# Designing a minibinder against glucosamine 6-phosphate N-acetyltransferase

The target, a mammalian glucosamine 6-phosphate N-acetyltransferase: MKPDEVPLFDPGLLREIDWSQNTATFSPAISPTHPGDGLVLRPLCLADVNRGFFKVLGQLTETGAVSPEQFTKSFEHMRKSGDYYVTVVEDLTVGRIVATATLIVEHKFIHSCAKRGRVEDVVVSDECRGKQLGKLLLSTLTLLSKKLNCYKITLECLPQNVGFYKKFGYTVSEERYMTRRFLKA

The starting design, a 70-residue minibinder: ERIVVIAQLLREEEAEAIRERLRAAGLPVPRARYYRPADTWYAYLLRREASDEEIRRMREIAREVLRELR

A model of the two together, with the target as the first chain:
């Protein structure tokens, strides 16, 4: 057994998604079980630090210098929690991560102790643009949240991206996303 | 060295059935690998081990096997 290849969450959850519920248009047709030739959609594993995981994330925002030890500690924290569904697309032909997205499950007391999903950190490698991977990850994680019995799923986006998310059944909320940043020395 | 994926997201028995059918057809027989991060099997070979036409035929046969087993 290779401990750095243990998946962050049960990969069976991705295979068990009822893809007939997908409302996004794919041309050509792709799915979580058939994301494209040589591509696999799966949970993050520790070995992905050596497959360019942070290079892909760096396209989205600053990652900072992350040591293997920092990555391992964060991974094990998320794995122990069980509420983080960091999902990747790997190109098996070259052994590189080419896309990622995260579903976070938040436990609430409202709605009879319900769960709420949140999508974060959707990024596709520049080299793999045009293969529909962003849409695929979003639709996959949206349906995963439903499978996990989340009463809703949320995300934040720029105004120009609203039309894109409406294709996946999202509607604009009346609430505003509020931030307060804490600076570091 | 570049690889070519013939079939993916397989069960073990599906990977072996594909390999057996390809052997019977006289085509290159791909390696089967269990891939723990995805908890699935896939069948692959090195790019130089098959021609483009052989790869197309191998993928077609793999699809046929999967249709029979699923």
């Amino acid at each position: 057994m290779k401990p750095d290849e243990v998946p962050l969450f049960d990969p069976g959850l991705l295979r068990e998604i009822d893809w007939s519920q997908n409302t996004a248009t794919f041309s050509p047709a792709i799915s979580p079980t058939h994301p494209g030739d040589g591509l696999v959609l799966r949970p993050l594993c520790l070995a992905d630090v050596n497959r360019g995981f942070f290079k892909v994330l760096g396209q989205l925002t600053e990652t900072g210098a992350v040591s293997p030890e920092q990555f391992t500690k964060s991974f094990e924290h998320m794995r122990k929690s069980g509420d983080y569904y960091v999902t990747v697309v790997e190109d098996l032909t070259v052994g590189r991560i080419v896309a990622t997205a995260t579903l976070i499950v938040e436990h609430k007391f409202i709605h009879s102790c319900a769960k709420r999903g949140r999508v974060e950190d959707v990024v596709v490698s520049d080299e793999c643009r045009g293969k529909q991977l962003g849409k695929l990850l979003l639709s996959t994680l949206t349906l995963l949240s439903k499978k996990l019995n989340c009463y809703k799923i949320t995300l934040e986006c720029l105004p120009q991206n609203v039309g894109f998310y409406k294709k996946f059944g999202y509607t604009v909320s009346e609430e505003r996303y509020m931030t307060r940043r804490f600076l570091k020395a | 060295e570049r690889i070519v994926v013939i079939a993916q997201l397989l069960r073990e028995e599906e990977a072996e059935a594909i390999r057996e059918r390809l052997r019977a057809a006289g085509l290159p027989v791909p390696r089967a690998r269990y891939y723990r991060p995805a908890d699935t099997w896939y069948a692959y070979l090195l790019r130089r081990e098959a021609s483009d036409e052989e790869i197309r035929r191998m993928r077609e046969i793999a699809r046929e096997v999967l249709r029979e087993l699923r």

The site combines a target strand (L39 to P43), the loop leading into it, a patch around E90, L92 and T93, and residues near the N-terminus, including E5, P11 and R15. Every structure and outcome here comes from prediction, and none from measurement. All mutations are in the binder, and each step is compared with the running best.

## The binder's strands and their adjoining loops

Does R36G/D39E make the binder stick better to the target? No, predicted binding is far worse. In the starting design, R36 rests against target M1 and E5, while D39 lies on target P11 and holds target R15 through a salt bridge and a backbone hydrogen bond. The variant has no reliable placement. Glycine removes a side chain and glutamate pushes the charge farther out, so either could be responsible.

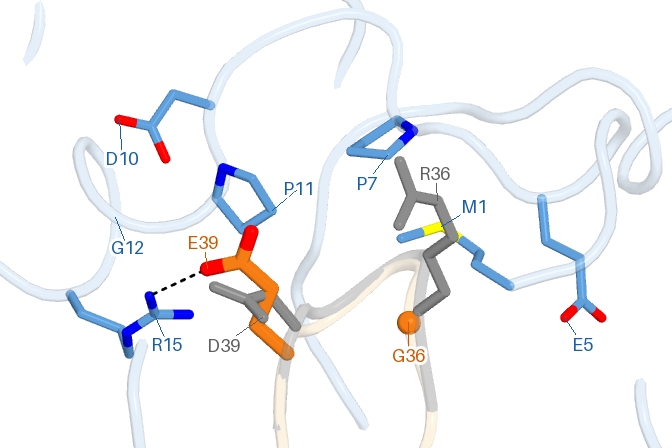
R36G/D39E near target M1, E5, P11 and R15, with old side chains in gray, new ones in orange and target residues in blue. Each close-up shows one of several predicted models, with close polar atoms joined by dashes; the description keeps to bonds found in a majority of the models.

Is the Y42V/S51T variant worse at binding than the running best? No, it is predicted to be better. Y42 leans on target L92, whereas V42 only grazes target V40, and position 51 has no lasting contact either way. The binder shifts, gaining hydrogen bonds from I3, I6 and Q8 to target T93, H34 and P32, respectively. Valine suits a strand and may let the binder settle differently, but neither mutation can be credited alone. Both are carried forward.

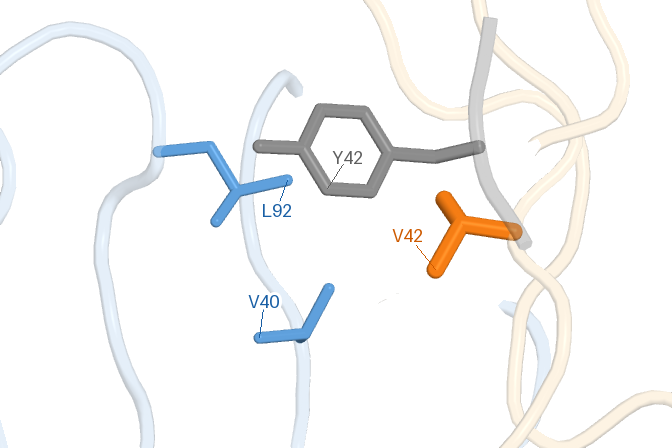
Y42V beside target V40 and L92.

After V4D/P37N, does the binder hold the target more or less avidly? Much less avidly, by prediction. V4 only brushes target D37 and G38, but P37 sits against target E5 and R42. With both replaced, no convincing complex forms. Aspartate may be unwelcome near the target's acidic D37, or the binder loop may need proline's rigidity.

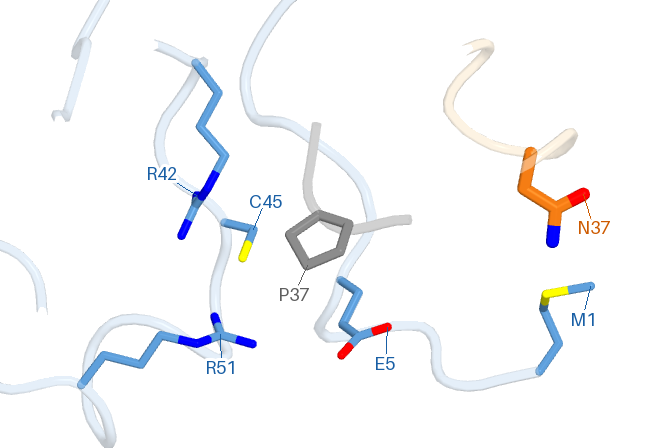
P37N laid onto the earlier design's pose, with target M1, E5, R42, C45 and R51.

What would you expect from A7E? Expect weaker binding, according to the prediction. A7 nestles against target H34, which glutamate hardly reaches. The binder moves and loses the hydrogen bonds to target T93, H34 and P32, though it picks up other contacts. A small, uncharged side chain seems to fit here better.

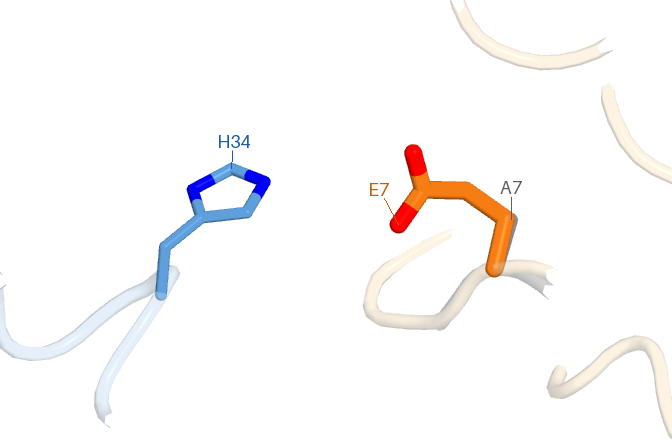
A7E beside target H34, with the old binder laid onto the new pose.

After L10D, does the binder attach better than before? No, it is predicted to attach less well. An acid near target R15 looks attractive, but aspartate, like leucine, only skims it. The binder shifts and gives up the same hydrogen bonds as in the previous step. D39 regains its salt bridge to target R15, which apparently does not compensate.

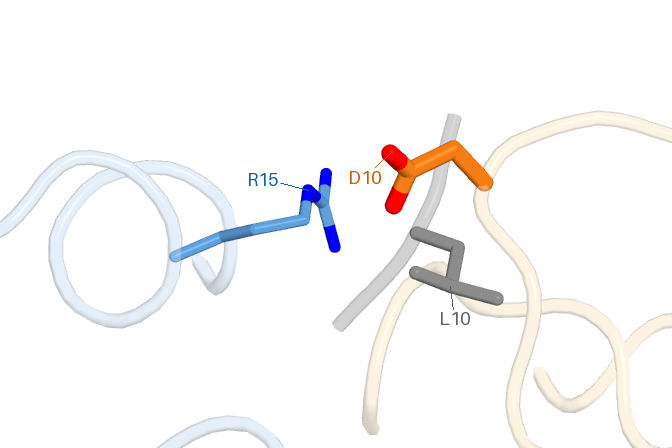
L10D near target R15.

## The binder's second helix and N-terminus

Tighter or looser binding after L66K? Looser, in the prediction. L66 lies against target T33, while lysine finds no stable partner. Again the binder slides and loses its hydrogen bonds to target T93, H34 and P32. Leucine probably offers a compact nonpolar surface that a flexible, charged side chain cannot replace.

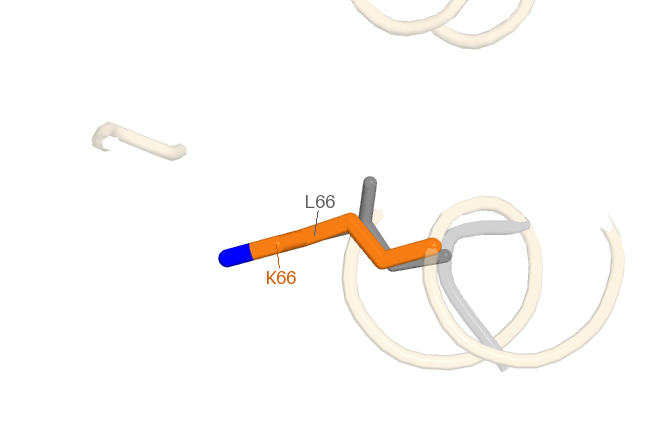
L66K with the old binder laid onto the new pose and no target residue close enough to draw.

Does E1W help the binder stick? No, computed binding is far worse. Both glutamate and tryptophan make only glancing contact with target T93, so the large ring gains little. The binder repositions much as in the preceding steps, and the contacts do not explain why this loss is so much larger.

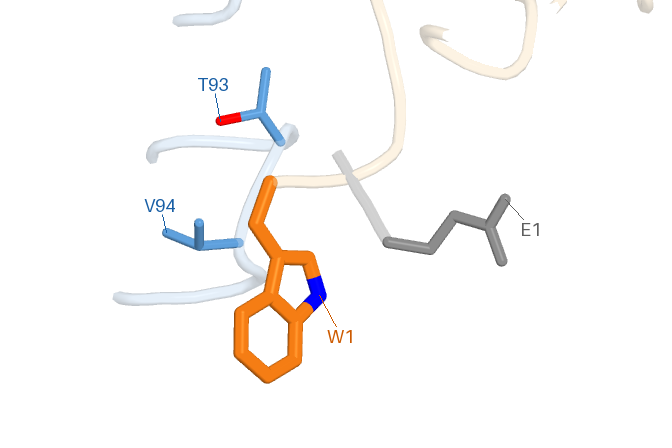
E1W near target T93 and V94, with the old binder laid onto the new pose.

Is the A62R variant a worse binder than the running best? No, it is modelled as better. A62 scarcely meets target H34, but arginine reaches from the helix to form a salt bridge with target D37. As the binder adjusts, V5 settles on target L92, and Q8 hydrogen-bonds to the backbone of target G36 and L39. The new charge pair plausibly drives the gain. The hydrogen bonds from I3 and I6 disappear here too, so losing them need not be costly. A62R joins the running best.

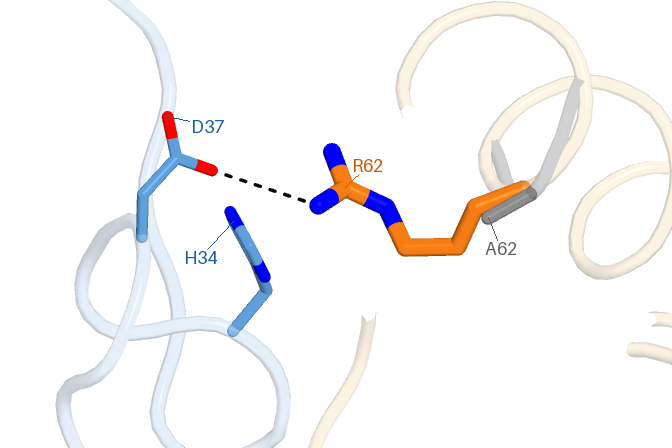
A62R with target H34 and D37, the old binder laid onto the new pose.

## The loops and strands facing target R42 and L92

With P37R, is binding more or less avid? Less avid, the prediction suggests. P37 fits against target E5, R42 and C45. Arginine keeps those contacts, adds a backbone hydrogen bond to target E5 and forms salt bridges with target E5 and E90. However, it also brings positive charge close to target R42 and R51, and Q8 stops packing on target L39 and V40. Repulsion or the loss of proline's stiffness may outweigh the additions.

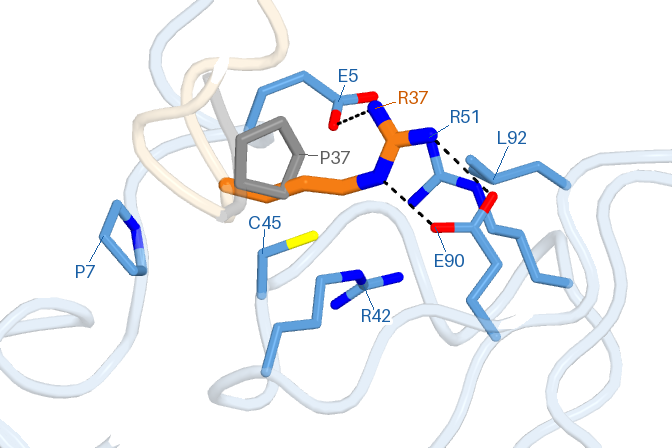
P37R among target E5, R42, C45, R51 and E90.

What should you expect if L9A/A38I is applied? Expect much weaker predicted binding. L9 covers target T33, P35 and V40, while A38 tucks against target R42 and hydrogen-bonds to target R15 through its backbone. The variant finds no dependable binding position. Shrinking L9 could leave a gap and enlarging A38 could crowd the loop, but this step cannot separate the two.

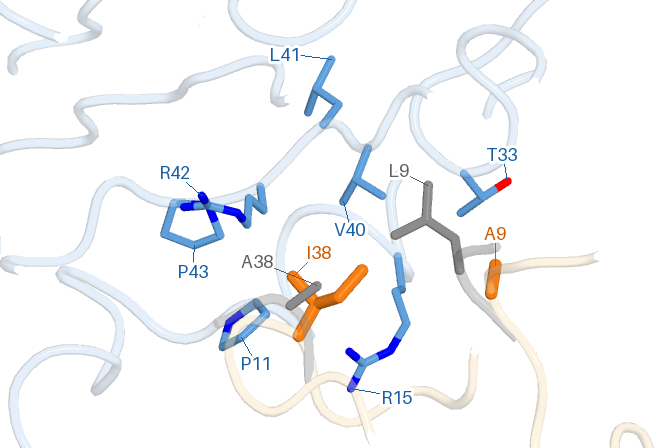
L9A/A38I with target R15, T33, V40 and R42.

Does the binder attach better after V42A? No, it is computed to attach far less well. In the running best, V42 presses against target L92, and with alanine there is no credible docked arrangement. Alanine offers less nonpolar surface and favors strands less than valine, either of which could matter.

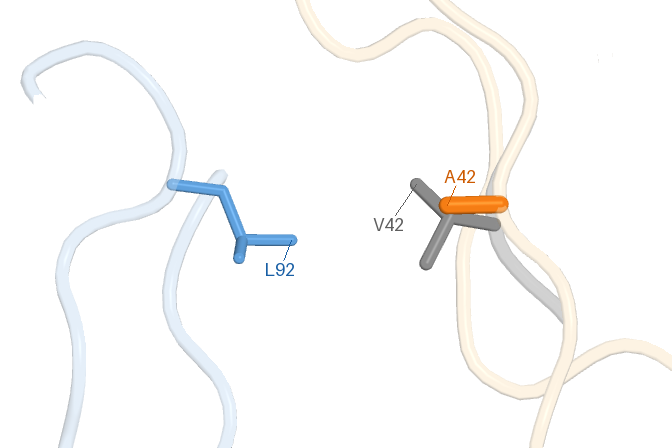
V42A beside target L92.

## The binder's C-terminus

Tighter or looser with R70L? Looser, as modelled. R70 makes only faint contact with target T33, and leucine has no consistent contact at all. Elsewhere, Q8 comes off target L39, and D39 replaces T40 in packing against target R15. These small changes give no clear reason for the decline.

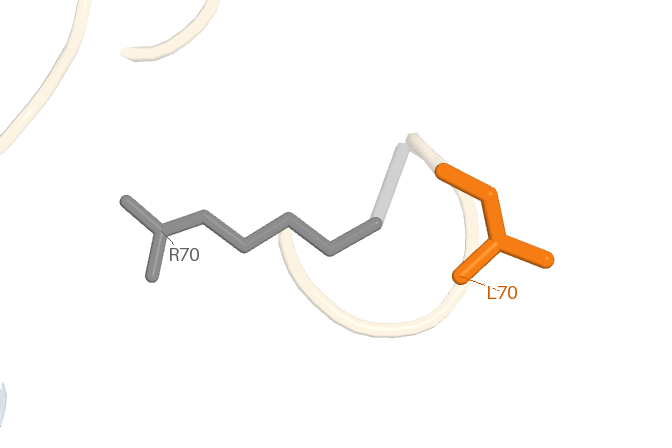
R70L with the old binder laid onto the new pose and no target residue near enough to draw.

## The binder's second and third strands

Does V42I improve the binder's hold? No, it makes predicted binding far worse. Isoleucine still meets target L92, but Q8 loses its packing on target L39, and L9 leaves target P35 and V40. The extra carbon may nudge that binder loop away. Since the starting design accommodates tyrosine here, the likely issue is shape within this particular arrangement, more than a simple size limit.

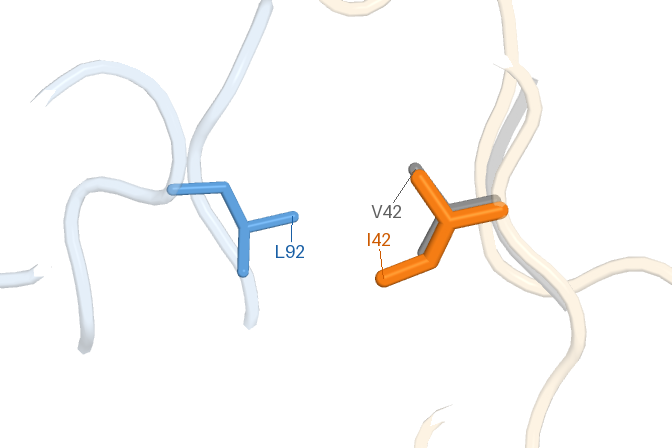
V42I beside target L92.

Is the Y35R variant worse at binding than the running best? Yes, far worse in the prediction. Y35 hydrogen-bonds to target E90 and lies against both target E90 and L92. Arginine might seem a good partner for that glutamate, yet the variant cannot be placed with any certainty. It lacks the aromatic ring and probably brings unwelcome charge near target R42 and R51.

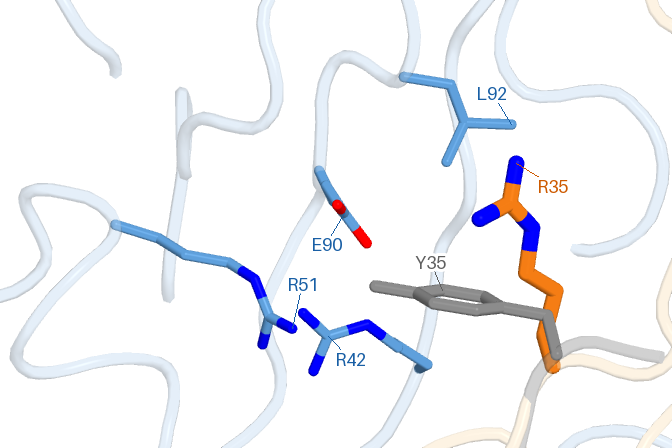
Y35R among target R42, R51, E90 and L92.

After T40S, does the binder bind more or less avidly? More avidly, the modelling suggests. T40 rests on target R15, while serine keeps the hydroxyl, drops the methyl group and only grazes it. A little more room may suit target R15, although the contacts do not establish a cause. T40S is kept.

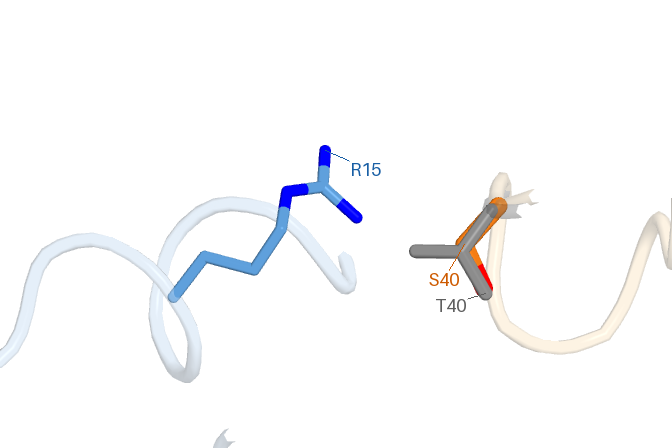
T40S beside target R15.

## What this target wants from a binder

The best design overall carries T40S/Y42V/S51T/A62R. It is predicted to bind far better than the starting design, and its interface is modelled with confidence.

Its sequence: ERIVVIAQLLREEEAEAIRERLRAAGLPVPRARYYRPADSWVAYLLRREATDEEIRRMREIRREVLRELR

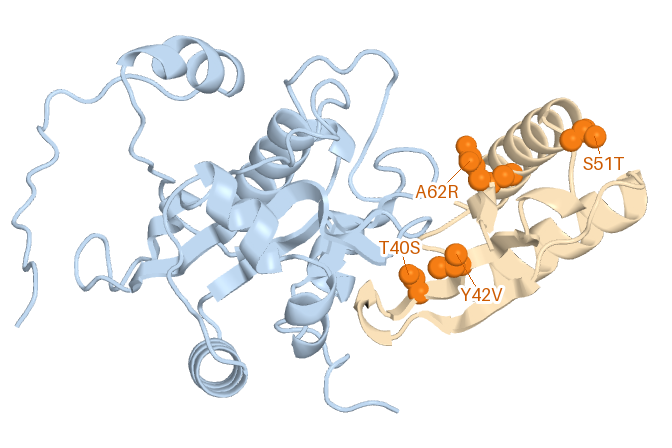
The whole final complex, with the target in pale blue, the binder in pale orange and side chains that differ from the start as orange spheres.

The predictions favor closely fitted nonpolar contacts around target L92, supplied by binder V5, V42 and Y35, with the tyrosine also hydrogen-bonding to target E90. Valine at 42 does much better than alanine or isoleucine. Along the target's loop and strand, they favor Q8 for hydrogen bonds to the backbone of G36 and L39, and L9 for covering T33, P35 and V40.

The favored design also keeps binder R36, P37 and A38, which fit the surface formed by target M1, E5, R42 and C45. Its charges sit opposite clear partners: binder D39 pairs with target R15, with a small serine alongside at 40, and binder R59 and R62 pair with target D37. The support for L9, R36, A38 and D39 comes only from contacts and paired mutations.

The predictions disfavor arginine at binder positions 35 and 37, where the target's acids have positive neighbors. They also disfavor E7, D10 and K66, charges that find no firm partner, and the hydrophobic W1 and L70, which find little to rest against.